# Nanobody design against a Lokiarchaeota leucine-rich repeat protein

The target is a leucine-rich repeat domain-containing protein from Candidatus Lokiarchaeota archaeon Loki_b31.

Target sequence: MQFITYQGQKFEVSDNTLILGNHGIEKISKIIGLKGLLNLEALYLFNNKISEIRDLNNLINLEKLNLYGNKIKKIKNLYPLTKVDTLFLSENKFEEIKGLSELKNLQNLSLEDNQISEIKGLAAN

Starting nanobody, numbered sequentially along its chain: EVQLVESGGGVVQPGGSLRLSCVASRILSRFSFNAWYRQTPGNQRDWLATIVEGDKTSYADSVKGRFTVSRDNAKNTVYLQMNSLRPEDTALYYCRDPWDSYWGQGTLVTVSS

All structures and outcomes here are computed, and none has been confirmed by experiment.

## The aromatic patch around target F46 and F88

Step 1 introduces F to H at position 33, K to E at 56, T to D at 57 and S to L at 58, and the predicted complex is about as tight as before. In CDR1, the binder's F33 lies against target F46, N66, Y68 and F88, while H33 keeps F46 and Y68 and hydrogen-bonds to N66. In CDR2, E56 gives up the lysine's salt bridge to target D15, D57 makes no lasting contact, and L58 meets target Y44. The binder also adopts a different pose, so the tie says little about any one substitution. The starting design remains the running best.

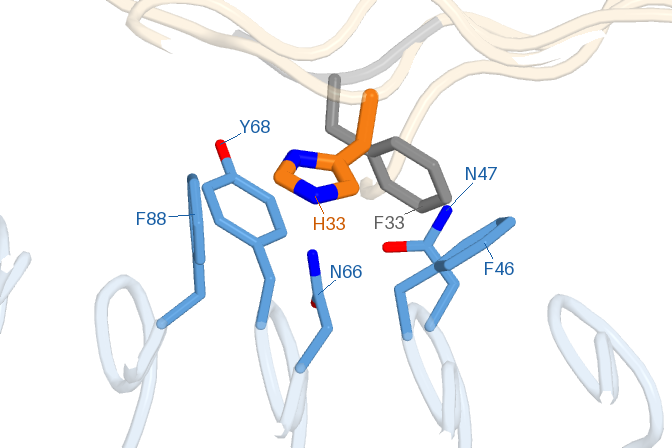
F to H at position 33 near target F46, N66, Y68 and F88, with the old binder laid onto the new pose, the old side chain gray, the new one orange and target residues blue. Each close-up shows one of several predicted models, with close polar atoms joined by dashes; the discussion ignores those that don't recur across predictions.

In step 2, the predicted effect of F to L at position 33, judged against the running best, is a reduction in binding. The variant cannot be placed reliably, so its contacts are unknown. Leucine is still hydrophobic, but it lacks the flat ring that probably suits target F46, Y68 and F88.

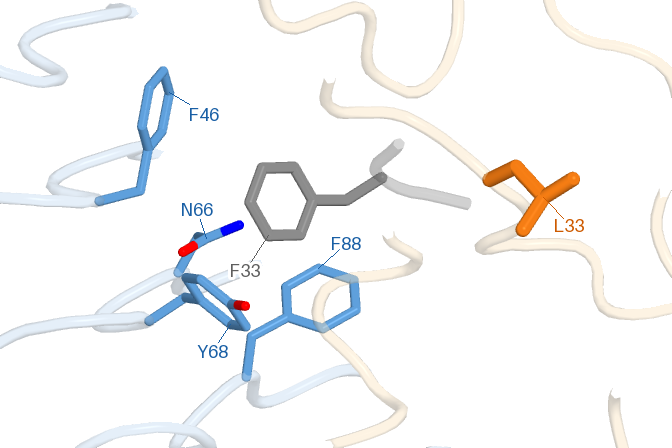
F to L at position 33, laid onto the earlier pose beside target F46, N66, Y68 and F88.

For step 3, W to N at position 99, we'd expect weaker binding than the running best's. The binder's W99, in CDR3, covers target F88 and S110, and no dependable pose emerges with asparagine. A small polar amide is probably a poor cover for the exposed ring of F88.

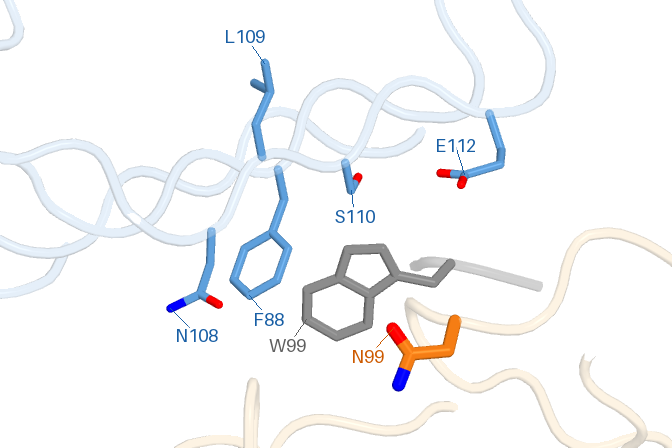
W to N at position 99, laid onto the earlier pose near target F88, L109 and S110.

Step 4, T to K at position 50, renders the binder far less potent at binding in the prediction. The binder's compact T50 rests on target F46. The variant's placement is uncertain, but a long, charged lysine would plausibly be hard to fit against that ring and costly to shield from water.

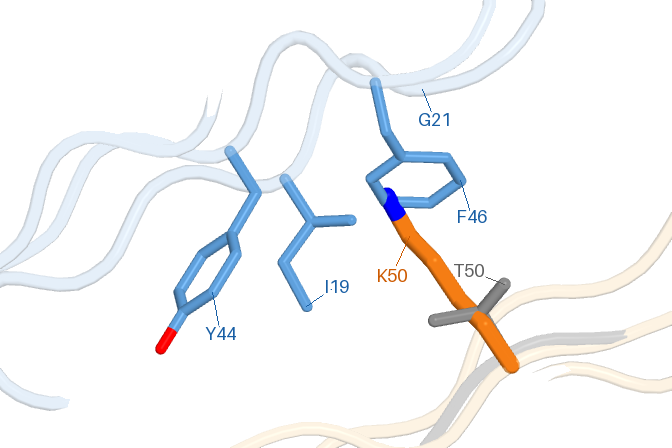
T to K at position 50, laid onto the earlier pose near target I19, Y44 and F46.

## CDR2, CDR3 and the charged edges

Step 5 combines E to Q at position 53, K to N at 56, S to N at 58 and S to Y at 101, following which predicted binding is greatly reduced. In the running best, binder E53 pairs with target K64 and binder K56 with target D15, while positions 58 and 101 only graze the target. Neutral amides cannot form those salt bridges. That is a likely cost, though with several substitutions and no trustworthy pose the cause stays open.

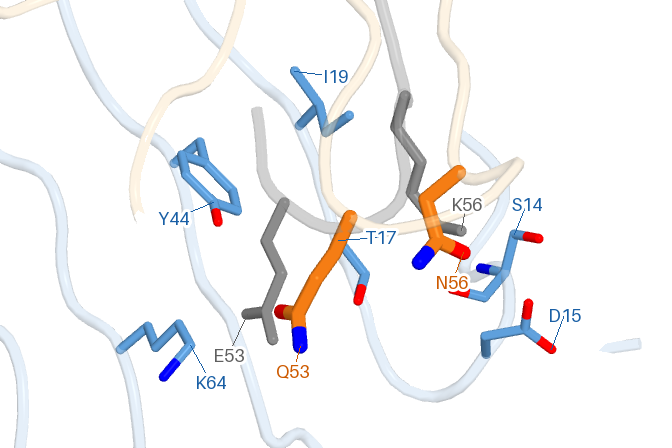
K to N at position 56 and E to Q at 53, with target D15, T17 and K64.

The bottom line on step 6, R to N at position 96 with P to I at 98, is poorer predicted binding. The binder's R96 forms salt bridges with target E91 and D113. Its P98 sits against target Y68 and F88, with backbone hydrogen bonds to S90 and S110. The variant has no convincing placement, and either the missing charge or a looser loop could be responsible.

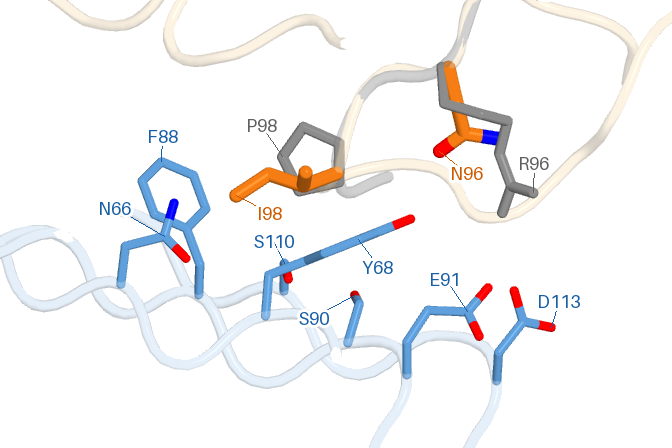
P to I at position 98 and R to N at 96, laid onto the earlier pose near target Y68, F88, E91 and D113.

When step 7 introduces F to Q at position 31, E to W at 53, R to H at 96 and S to Y at 101, the modelled complex is weaker. Binder F31 and E53 both contact target K64 in the running best. Tryptophan lacks the charge to pair with that lysine, and a short, mostly neutral histidine is a doubtful replacement for arginine beside target E91 and D113. The new pose is unresolved, and the losses cannot be separated.

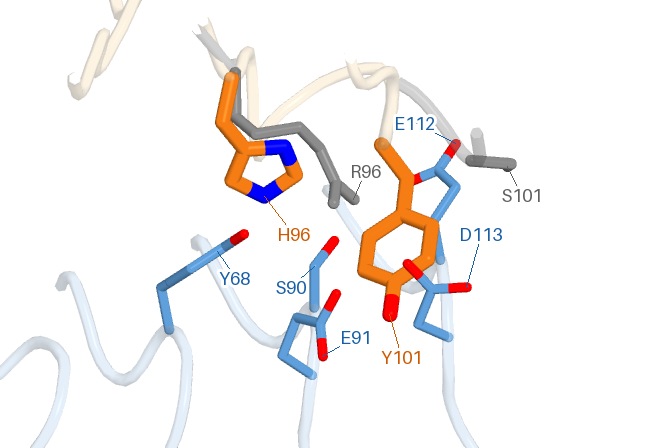
S to Y at position 101 and R to H at 96, laid onto the earlier pose near target E91, E112 and D113.

In step 8, the computed effect of K to V at position 56 is a reduction in binding. The binder's lysine lies along target T17 and pairs with D15, whereas valine offers neither the reach nor the charge and yields no reliable pose. The lysine therefore seems useful in this arrangement. Step 1 holds level without it, but with other substitutions and a different pose.

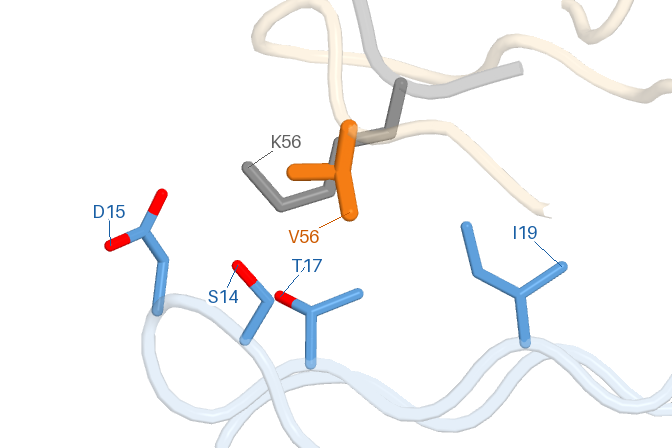
K to V at position 56, with target S14, D15, T17 and I19.

For step 9, R to D at position 96, we'd expect much weaker binding than the running best's. The model cannot settle on a placement. In the earlier pose, aspartate would bring a negative charge toward target E91 and D113, probably replacing attraction with repulsion. This substitution stands alone, so the loss belongs to position 96.

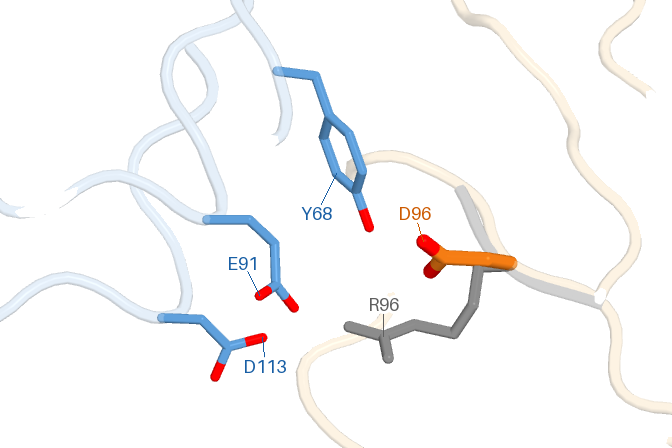
R to D at position 96, laid onto the earlier pose beside target Y68, E91 and D113.

Step 10, with E to D at position 53, T to A at 57, S to R at 58 and S to T at 101, is predicted to render the binder less potent at binding. Of the original residues, only binder E53 makes a firm contact, its salt bridge with target K64. Aspartate may be too short to keep it, and arginine at 58 may sit badly near the hydrophobic target I19. The pose is too uncertain to check either idea.

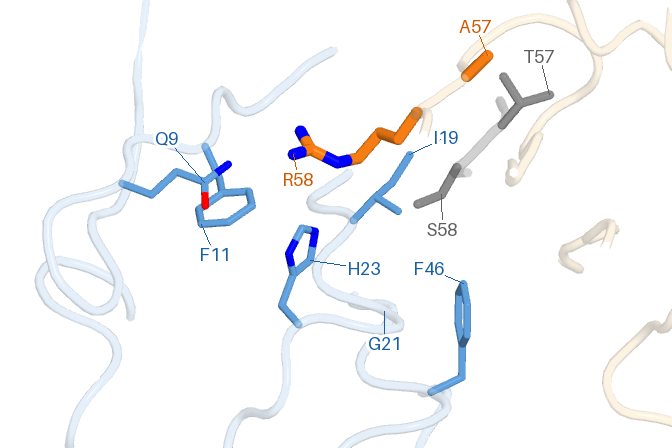
S to R at position 58 and T to A at 57, with target F11, I19, H23 and F46.

Following P to Y at position 98 in step 11, predicted binding is essentially unaltered, and the running best stays. The binder's Y98 keeps contact with target Y68 but loses F88 and the backbone hydrogen bonds to S90 and S110. Elsewhere, binder F31 leaves target K64 and binder R96 loses its bridge to D113, while binder S101 gains a hydrogen bond to target E112. Proline is thus replaceable, although these contacts do not fully explain the tie.

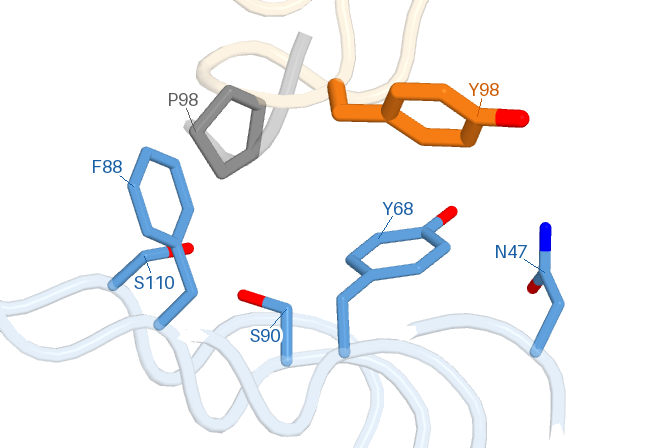
P to Y at position 98, with target Y68, F88, S90 and S110.

The bottom line on step 12, E to V at position 53 with K to S at 56, is far poorer predicted binding. Neither new side chain can pair with target K64 or D15, and no credible pose is found. As in step 5, removing both CDR2 charges accompanies a large loss, which suggests that they help hold the loop against the target.

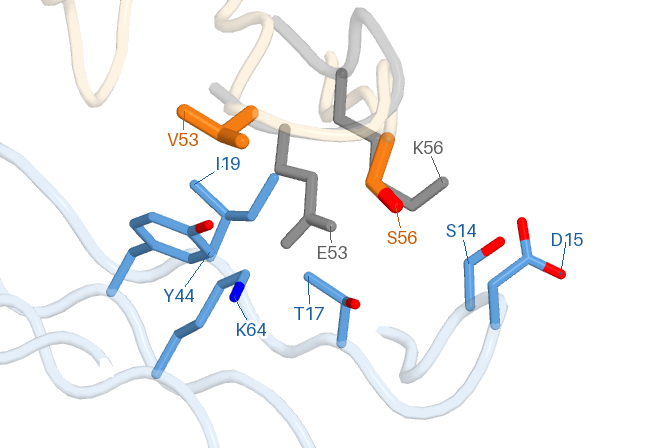
K to S at position 56 and E to V at 53, with target D15, T17 and K64.

When step 13 introduces S to E at position 101, the predicted complex is weaker. The binder's serine only brushes target E112 and D113, so there is little contact to lose. The variant's pose is uncertain, but repulsion between the added glutamate and those acids is a reasonable inference.

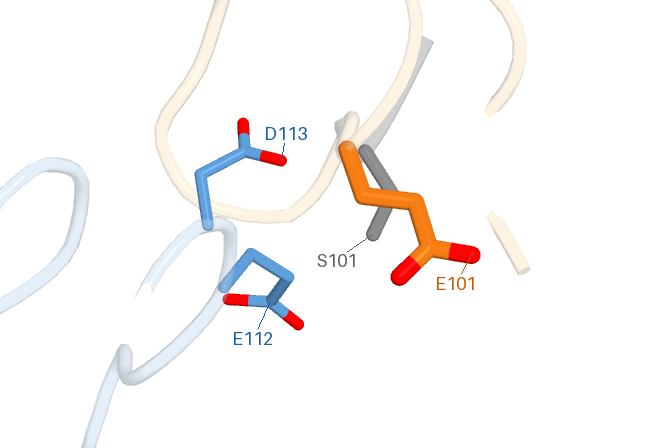
S to E at position 101, laid onto the earlier pose beside target E112 and D113.

## CDR1 and the strands carrying target Y44, F88 and N108

In step 14, the predicted effect of S to M at position 32 is a large improvement in binding, and the variant becomes the running best. The binder's serine has no steady contact, whereas methionine reaches target F88 and N108. Binder W99 also gains a hydrogen bond to the backbone of target L109, while binder F31 loses touch with K64. The long, flexible, nonpolar side chain probably helps by covering surface that serine leaves unused.

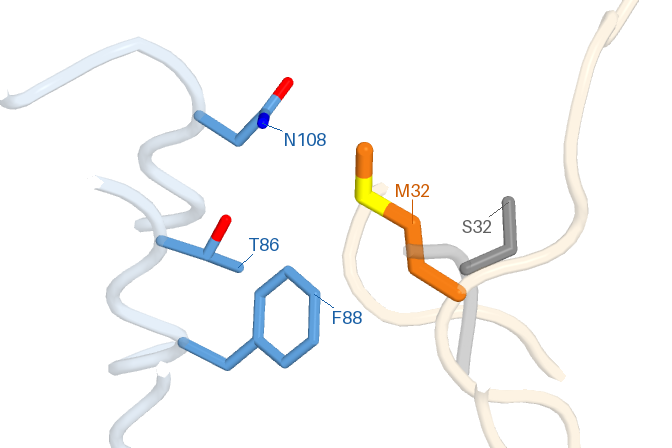
S to M at position 32, with target T86, F88 and N108.

For step 15, V to A at position 52 with D to G at 100, we'd expect much weaker binding than the running best's. Binder V52 leans on target Y44, while binder D100 only skims target E112 and D113. Alanine could leave a gap at Y44, and glycine could make CDR3 too mobile. Without a dependable pose or separate variants, neither can be singled out.

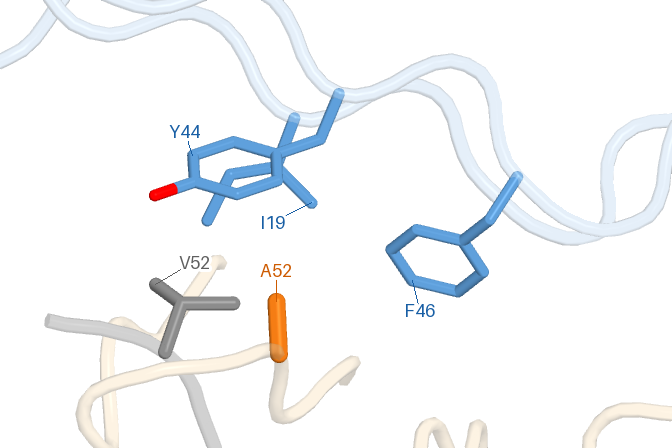
V to A at position 52, with target I19, Y44 and F46.

Step 16, with F to W at position 33, N to E at 34, W to F at 99 and D to L at 100, is predicted to render the binder more potent at binding. All are carried forward. The binder's W33 retains target F46, Y68 and F88 and trades N66 for Y44, so its larger ring spans more of the aromatic patch. Binder F99 keeps target F88 and S110 but gives up the tryptophan's contact with E112 and its hydrogen bond to L109.

At binder position 34, neither residue engages the target steadily. L100 remains marginal, though it removes a negative charge near target E112 and D113. Elsewhere, binder Y37, K56 and S101 gain contact with target N47, S14 and E112, respectively. Broader aromatic contact and less repulsion are both plausible, but the credit belongs to the set.

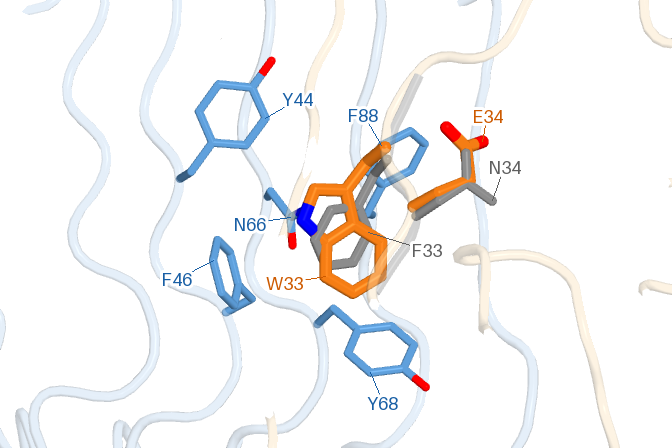
F to W at position 33 and N to E at 34, with target Y44, F46, Y68 and F88.

## The flanks at target I19 and D113

Following step 17, which combines R to Y at position 30, T to L at 50, V to G at 52 and R to F at 96, predicted binding is sharply reduced. Replacing binder R30 removes a like charge near target K64, but the other substitutions disturb established contacts. Leucine adds bulk at target F46, and glycine leaves no side chain for Y44. Phenylalanine cannot reproduce the salt bridges from binder R96 to target E91 and D113, or the hydrogen bond it now makes to Y68. The variant cannot be placed with confidence, so the share of each is unknown.

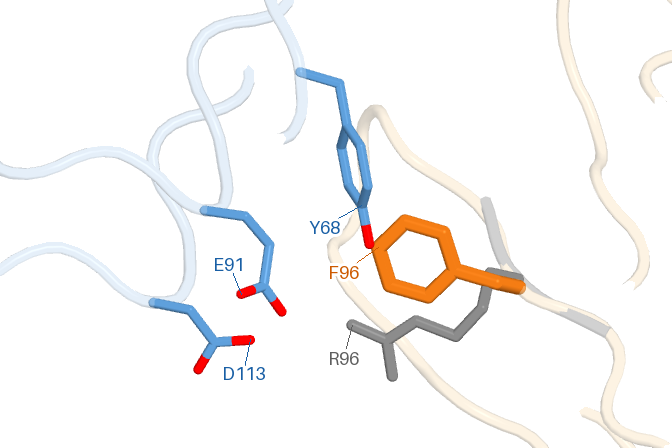
R to F at position 96, laid onto the earlier pose beside target Y68, E91 and D113.

The bottom line on step 18, S to V at position 58 with Y to G at 102, is improved predicted binding, and both substitutions join the running best. Binder S58 already rests against target I19 by this stage, and valine keeps that contact with a better hydrophobic match. Binder Y102 has no stable contact, but G102 hydrogen-bonds through its backbone to target D113, perhaps because glycine lets the chain bend closer. Binder F99 also gains contact with target L109. Either substitution, or both, may account for the gain.

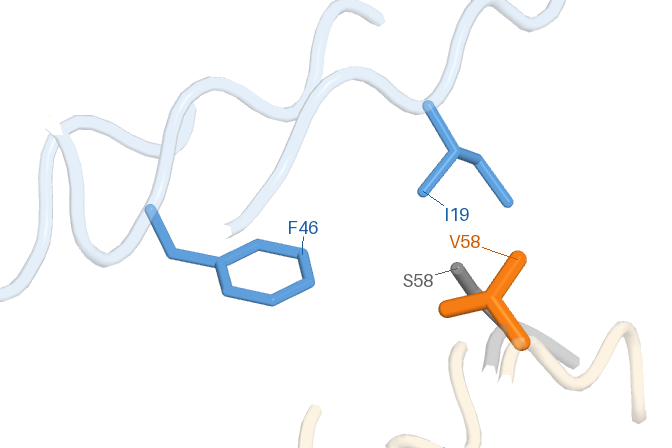
S to V at position 58, with target I19 and F46.

When step 19 introduces R to S at position 96 and F to M at 99, the modelled complex is far weaker. The binder's M99 keeps target F88, L109 and S110 and adds N108. Binder S96, however, loses the salt bridges to target E91 and D113 and scarcely reaches Y68. The contact from binder Y37 to target N47 disappears, as does the hydrogen bond from binder G102 to target D113. These contacts point to the missing arginine, in line with step 9, though methionine is not tested alone.

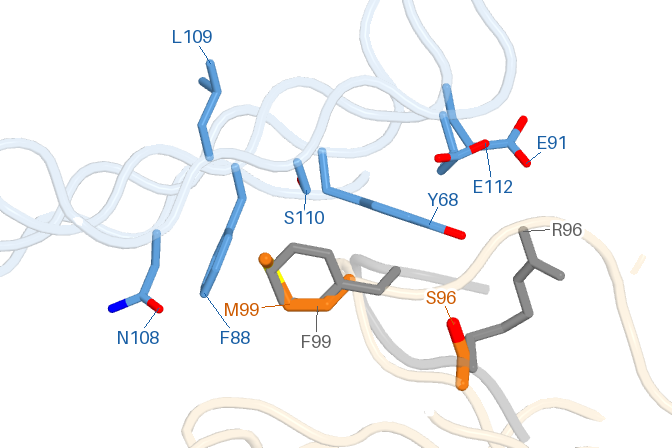
F to M at position 99 and R to S at 96, with target Y68, F88, E91, N108 and D113.

## The whole interface

The best design overall comes from step 18 and carries the substitutions of steps 14, 16 and 18. It has a confidently modelled interface and is predicted to bind far better than the starting nanobody.

Final sequence: EVQLVESGGGVVQPGGSLRLSCVASRILSRFMWEAWYRQTPGNQRDWLATIVEGDKTVYADSVKGRFTVSRDNAKNTVYLQMNSLRPEDTALYYCRDPFLSGWGQGTLVTVSS

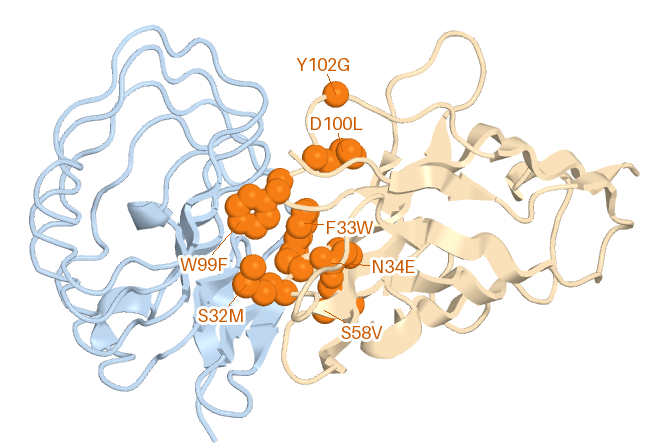
The whole final complex, with the target pale blue, the binder pale orange and the side chains that differ from the start as orange spheres.

The predictions favor a binder that covers the target's aromatic patch of Y44, F46, Y68 and F88. Binder position 33 appears to need an aromatic ring, with tryptophan in the best design. Methionine at 32, the only gain traced to a single substitution, extends the cover to target N108, and a large hydrophobic residue at 99 meets F88 as well. The binder's framework W47 and compact T50 contact target F46, and its V52 and V58 meet target Y44 and I19.

Around that patch, the predictions favor complementary charges. The best supported is binder R96 against target E91 and D113, since every variant lacking it fares worse. Binder K56 against target D15 comes next, while binder E53 against target K64 is supported only by combined substitutions. Binder P98 and G102 supply backbone hydrogen bonds, although tyrosine is tolerated at 98.

The predictions argue against acidic side chains at binder positions 96 and 101, lysine at 50, leucine at 33, a small polar residue at 99, and removing both CDR2 salt bridges together.